# Shaping a nanobody against a CopY family regulator

The surface this nanobody covers is a largely helical patch, bordered by strands and a loop, on a bacterial CopY family transcriptional regulator. It mixes charged side chains with small hydroxyl groups and exposed hydrophobic ones.

Target sequence: MSSKYLSKREQQIMEVVYRLGEVTALQVTEALPGNATNSTVRTLLRILEEKGQLTHKTVDGKFVYQAAHAPDREGKSALGKVVDTFFKGSVSQTVAALLDDQDQLNPDEIAELERLIAKAKQEGR

Starting nanobody: QVQLQESGGGLVQAGGSLRLSCAASGSFSSSFDMGWYRQAPGKQRELVAVISGDDAAYADSVKGRFTISRDNAKNTVYLQMDSLRPEDTAVYYCNAVDWDDGVNEYWGQGTQVTVSS

This is the structural model for those sequences.
Amino acid sequence: MSSKYLSKREQQIMEVVYRLGEVTALQVTEALPGNATNSTVRTLLRILEEKGQLTHKTVDGKFVYQAAHAPDREGKSALGKVVDTFFKGSVSQTVAALLDDQDQLNPDEIAELERLIAKAKQEGR
Amino acid sequence: QVQLQESGGGLVQAGGSLRLSCAASGSFSSSFDMGWYRQAPGKQRELVAVISGDDAAYADSVKGRFTISRDNAKNTVYLQMDSLRPEDTAVYYCNAVDWDDGVNEYWGQGTQVTVSS
Repeated sequence: MSSKYLSKREQQIMEVVYRLGEVTALQVTEALPGNATNSTVRTLLRILEEKGQLTHKTVDGKFVYQAAHAPDREGKSALGKVVDTFFKGSVSQTVAALLDDQDQLNPDEIAELERLIAKAKQEGR
Repeated sequence: QVQLQESGGGLVQAGGSLRLSCAASGSFSSSFDMGWYRQAPGKQRELVAVISGDDAAYADSVKGRFTISRDNAKNTVYLQMDSLRPEDTAVYYCNAVDWDDGVNEYWGQGTQVTVSS
């Protein structure tokens, strides 16, 4: 009855890692709902690493965890399929559709999009 | 500067039980996280169980059969192994980690557990 939701904390930890990119155990603890403790999170992070879901590095004397599979790689594959299937492989048509469908991008997001386009022009011409 | 010494290994028939002990000495603290790993012949070392404070987690292969615990007064961590199977045959290693400095990871010398069918 509850097998999927009994592993909910492991899924919640992975969601936090994907959202934040690189995390300490304390950052995960603060992001989880409920009564999770830092010690519980530390044990689960080691288990998730053993399962191949996470890797860690040491930054300033603290373990910092990240997803073992690059999120941008898997996201790029899924996005590529959407672009190919629905927009005939056209990145510009895909971006145009996103912009038409969302009239209220915040100013920070618009600035970041401009920055990314500028960077791509400098690197990929 | 932490020394870990495992004991309690041996030969046991399938379905039997063993309790491993790992005594810590030196600059050990109850704030260290403790764990048990194992390495079967020809295989990579794998995590069995970890404990941080009183919170424990287990590899799926041993969950429900193995219990990790610690006695801070004795600076000792235990692994109670019940319902042993031949695939549990391995050298079992004690591990201690100081999370405030990830380069301070310590290992014991290992104790052999052999489960006969």

All structures and effects on binding here are computed estimates, and only experiments could confirm them. Numbering runs sequentially along each chain rather than by an antibody scheme. Mutations are always in the binder, and each variant is built on and compared with the working design, the best so far.

## CDR2 and the helical face

What happens with I51->H, Y58->L and D100->N, when I51 grazes target T43, Y58 grazes target I47 and D100 has no lasting partner? The variant comes out behind in the prediction. It cannot be placed reliably on the target, and such faint original contacts do not explain why.

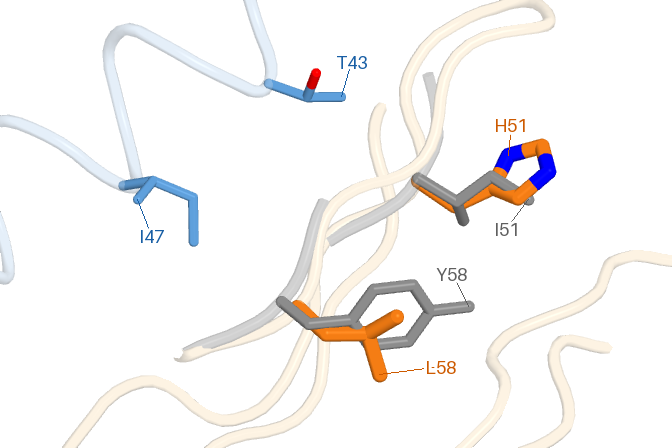
Y58->L and I51->H are laid onto the earlier pose near target T43 and I47, with old side chains gray, new ones orange and target residues blue. In every panel, a dashed line is a polar contact in that particular model; the text goes by what most predictions agree on, which may be fewer bonds.

Binder S52 rests against target S39 and hydrogen-bonds to target R42. How does S52->F fare alongside the peripheral I51->V and D100->S? The predicted effect is negative, and no dependable pose emerges. A phenyl ring may be too large for the serine's place, though its effect is not isolated.

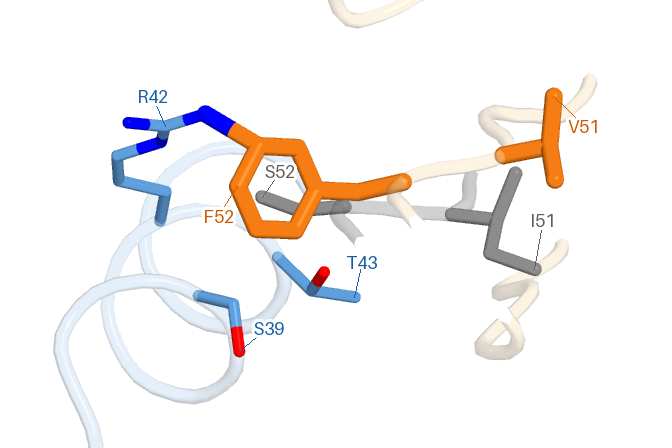
S52->F and I51->V appear with target S39, R42 and T43.

What about the smaller step S52->T, with V50->Y and W99->D? V50 lies against target T43 and R46, and W99 against target R42 and F63. This set is expected to reduce affinity. The binding geometry becomes uncertain, perhaps because several contacting side chains change shape at once.

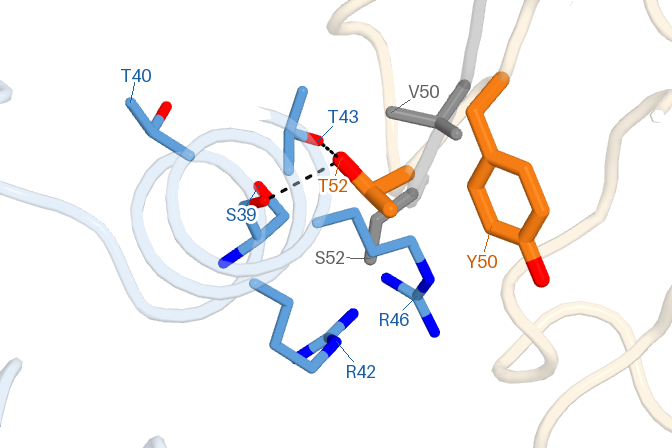
S52->T and V50->Y are shown beside target S39, R42, T43 and R46.

D55 hydrogen-bonds to target S39 and T40, and G102 skims target G61. What follows from D55->Q and G102->E, with S52->A beside target S39 and R42? The combination is expected to enhance affinity and becomes the working design. A52 keeps the S39 contact without the R42 hydrogen bond, Q55 lies against S39 and T40 while bonding to T40, and E102 still only skims G61. Close fit may matter more here than extra hydrogen bonds.

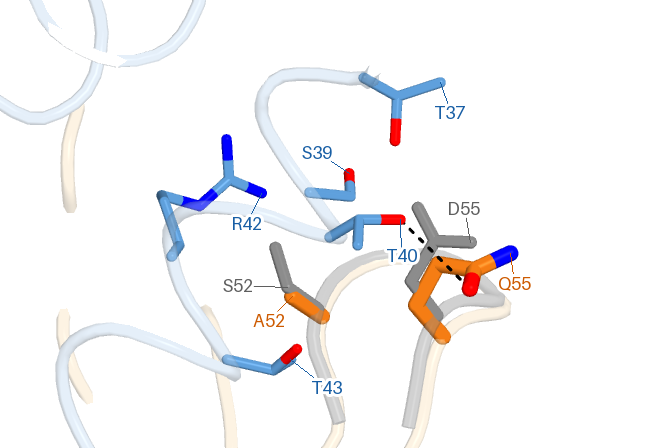
D55->Q and S52->A appear with target S39, T40 and R42.

## Around the arginines and the strands

Binder D33 forms a salt bridge with target R42, while G53 and A59 brush target S39 and I47, respectively. What do D33->E, G53->F and A59->V do? Computed binding goes down sharply, with no reliable pose. Charge is conserved, so added bulk is a plausible cause.

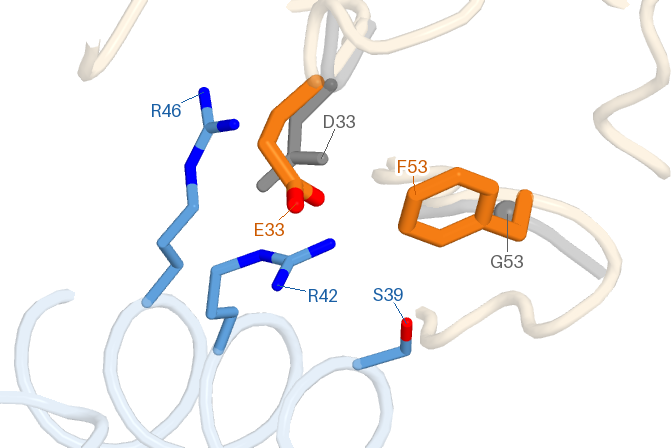
D33->E and G53->F are laid onto the earlier pose near target S39, R42 and R46.

How does the helix receive V50->N, A52->T and Y58->W? V50 covers target T43 and R46, A52 meets target S39, and Y58 hardly reaches target I47. The variant is predicted to be severely damaging. Its placement is unresolved; a polar amide at 50 or a branched side chain at 52 might disturb the close packing.

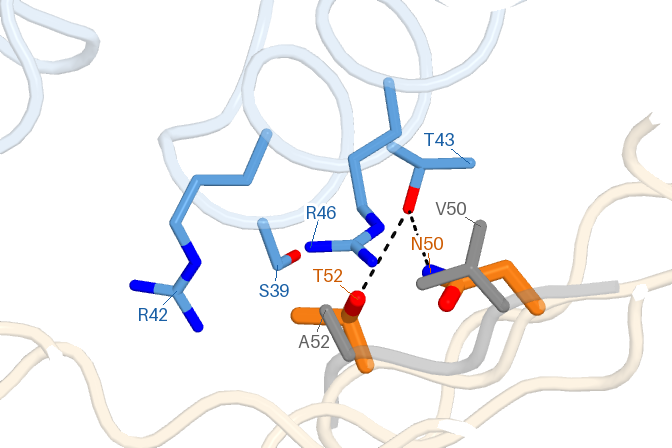
A52->T and V50->N are drawn with target S39, R42, T43 and R46.

V103 makes a backbone hydrogen bond with target G61 and nestles against G61, K62 and F63. What if V103->L joins D33->S, at the salt bridge, and E105->F, at the fringe of target F63? The predicted effect is strongly negative. No trustworthy pose results. Serine cannot supply the charge that pairs with target R42, and leucine may fit the strands differently.

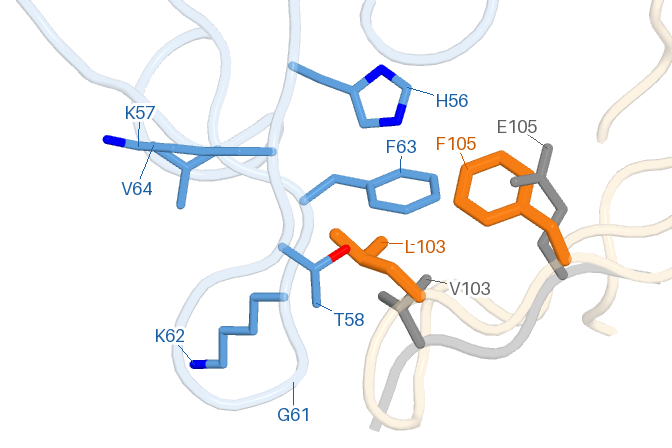
V103->L and E105->F are laid onto the earlier pose near target residues including T58, G61, K62 and F63.

Where do G53->D and V97->I lead, given that G53 brushes target S39 and V97 leans on target F63? The pair comes out ahead in the prediction and is carried forward. D53 now sits against S39, and I97 reaches target R46 as well as F63, although binder V103 loses its packing against target G61. Either new side chain may be filling spare room.

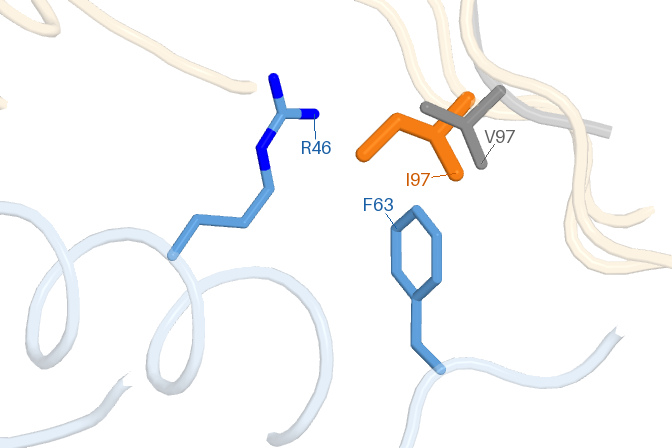
V97->I is shown with target R46 and F63.

## The rim of the interface

Does it matter if Y58->W changes a glancing contact with target I47 while E102->M replaces a residue now resting on target G61? Both together are predicted to be tolerated, with essentially no change, and the working design stays. The contacts are also unchanged, suggesting some freedom in these side chains.

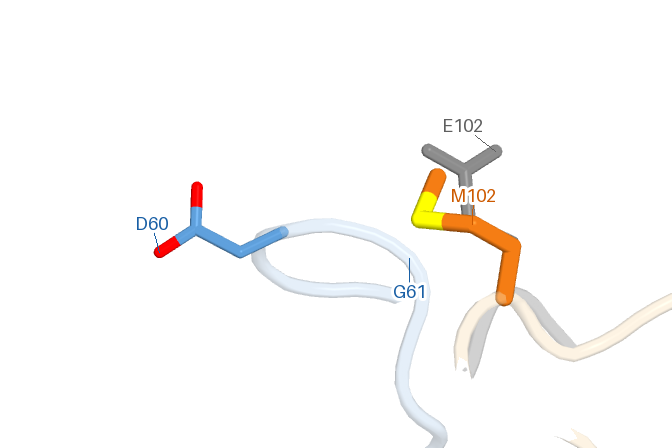
E102->M appears beside target D60 and G61.

A57 sits against target T43 and I47, A59 grazes I47, and W99 spans target A25, R42 and F63. What comes of A57->F, A59->Y and W99->I? The variant falls far behind in the prediction. F57 meets target T40, T43 and L44, Y59 reaches target K51, and I99 keeps R42 and adds a backbone hydrogen bond to target K62. Binder E102 gains contacts, but binder L47 and Q55 lose packing on the helix, so the new rings may be displacing the nanobody.

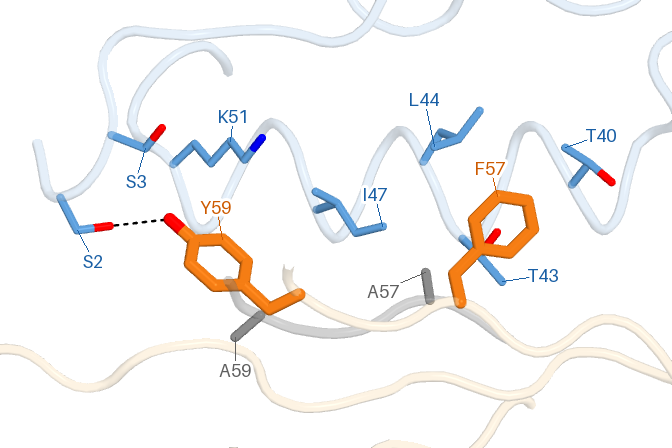
A57->F and A59->Y are drawn with target residues including T40, T43, L44, I47 and K51.

And if those same alanines near target I47 turn polar, through A57->N and A59->E? Computed binding goes down. N57 keeps the packing and adds a hydrogen bond to target T43, while E59 remains marginal. The new bond may not repay the cost of stripping water from a polar group.

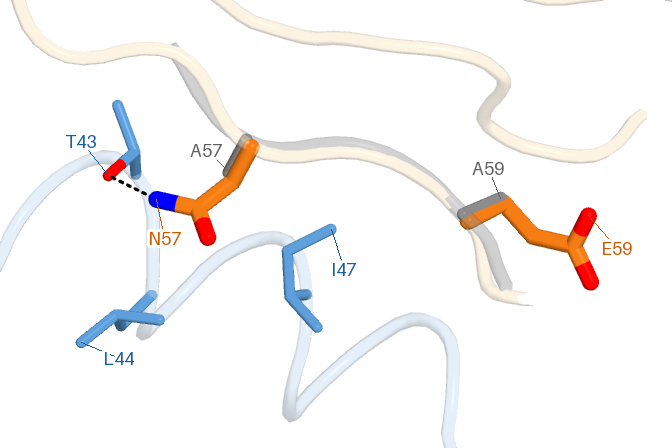
A57->N and A59->E appear with target T43, L44 and I47.

Neither D54 nor N104 has a consistent partner, and D101 only skims target G61 and K62. What is the effect of D54->E, D101->Y and N104->S? The set is predicted to be advantageous and enters the working design. The new residues touch no more than the old, but binder V103 regains its packing on target G61. An indirect effect on CDR3 shape is possible; the mutated residues' contacts offer no explanation.

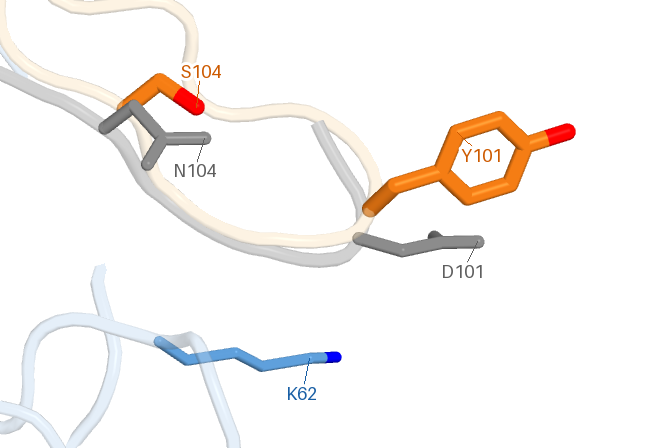
D101->Y and N104->S are shown with target K62.

## Across the helix and the neighboring loop

Binder N95 hydrogen-bonds to target R46. How does N95->Y fare with Y58->M, at the edge of target I47? The pair is expected to reduce affinity. Y95 both bonds to and lies against R46, but binder I97 loses that arginine, and binder W99 loses target A25 and Y65. The larger ring may gain its contact at its neighbors' expense.

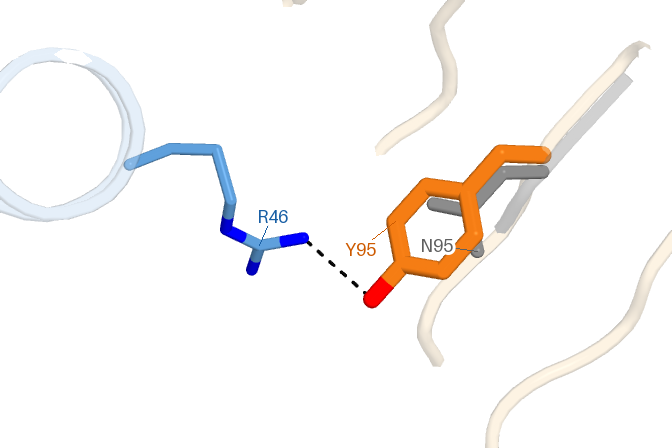
N95->Y is drawn beside target R46.

What if D33->E, at the salt bridge to target R42, comes with A59->W and Y101->F? A59 lightly touches target I47, as Y101 does target G61 and K62. Computed binding drops steeply. The salt bridge survives, W59 meets target E50 and K51, and F101 stays peripheral; binder D53 gains a hydrogen bond to target S39 as W99 loses target A25. These contacts do not clearly explain the drop, though enlarging 33 or 59 is again suspect.

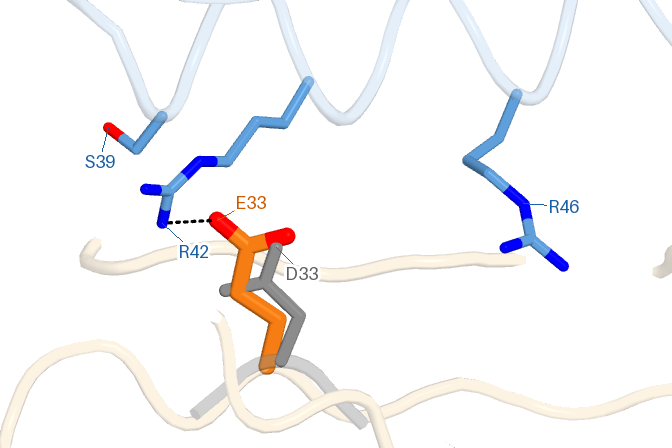
D33->E appears with target S39, R42 and R46.

Q55 rests on target S39 and T40, and S31 just reaches target R42. What does the reversion Q55->D do together with S31->G? The predicted effect is negative. D55 hydrogen-bonds to both S39 and T40, and G31 has no stable contact. Binder I97 loses target R46 and W99 loses target A25 and Y65, suggesting that packing elsewhere pays for the local bonds.

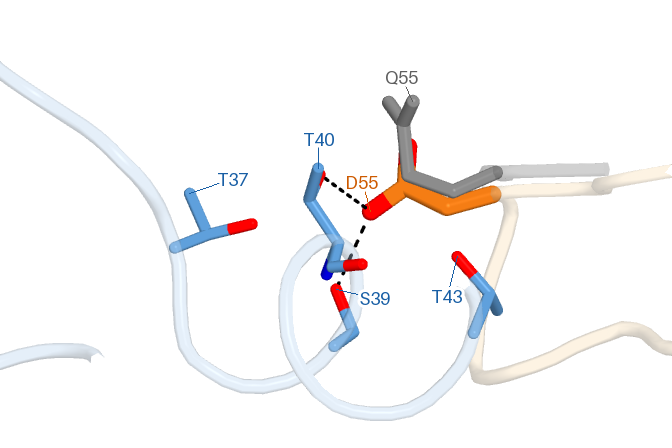
Q55->D is shown with target T37, S39, T40 and T43.

How do V50->Y, Y58->M and V103->L work together? V50 contacts target T43 and R46, Y58 grazes target I47, and V103 holds target G61 through F63. They are predicted to be highly damaging, leaving no credible pose. Each valine has been replaced before with similar loss of a pose, hinting that their compact shapes matter.

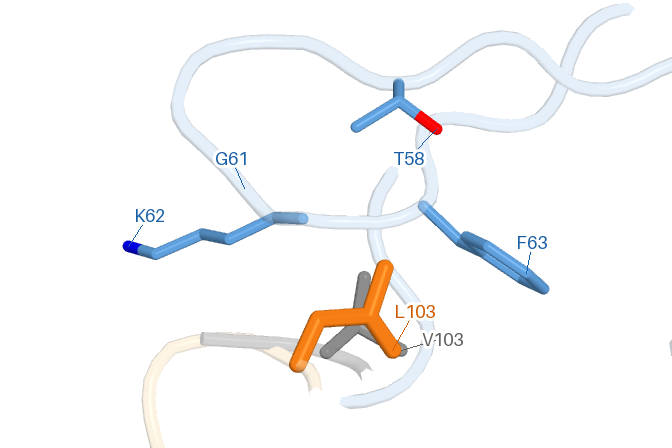
V103->L appears with target T58, G61, K62 and F63.

What happens when Q55->D, beside target S39 and T40, accompanies D98->N and W99->E? D98 has no regular partner, whereas W99 covers target A25, R42, F63 and Y65. Computed binding is about level, and the working design is retained. D55 hydrogen-bonds to target T37, S39 and T40, while E99 keeps only F63. Binder Y101 gains a backbone hydrogen bond to target K62, and I97 loses target R46. New polar contacts may offset the lost packing.

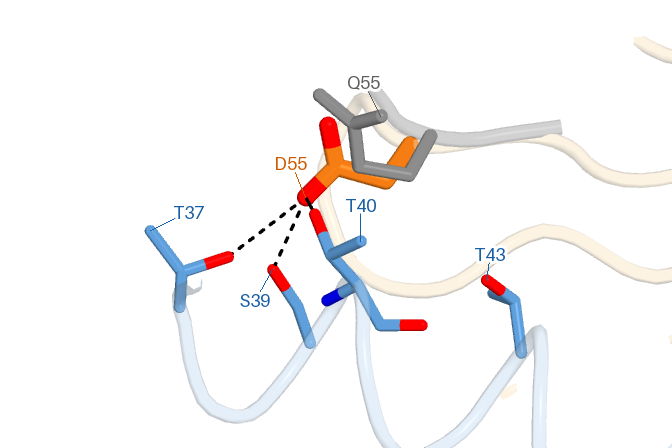
Q55->D is drawn among target T37, S39, T40 and T43.

## The interface as a whole

The best design carries S52->A, G53->D, D54->E, D55->Q, V97->I, D101->Y, G102->E and N104->S. It comes out far ahead of the start in the prediction, with moderate confidence in the modelled interface.

Final nanobody: QVQLQESGGGLVQAGGSLRLSCAASGSFSSSFDMGWYRQAPGKQRELVAVIADEQAAYADSVKGRFTISRDNAKNTVYLQMDSLRPEDTAVYYCNAIDWDYEVSEYWGQGTQVTVSS

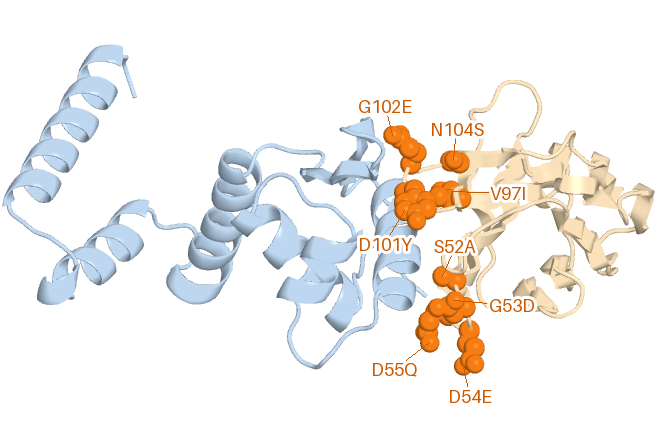
The final complex shows the target in pale blue and the binder in pale orange, with side chains that differ from the start as orange spheres.

The predictions favor polar partners for the target's arginines: a short acid at binder 33 for R42, and hydrogen bonds from binder Y37 and N95 for R46. Along the helix they favor the binder's aliphatic L47 and V50, small A52 and A57, and polar D53 and Q55. Around target F63, they favor hydrophobic binder residues I97 and V103. Binder W99 makes broad contacts there, though glutamate is tolerated in one combination.

They disfavor enlarging binder positions 52, 57, 59 and 95, or replacing D33, V50 and V103. Because every variant combines mutations, these preferences remain inferences. Across them, a new hydrogen bond or aromatic contact often brings no predicted gain when packing is lost elsewhere.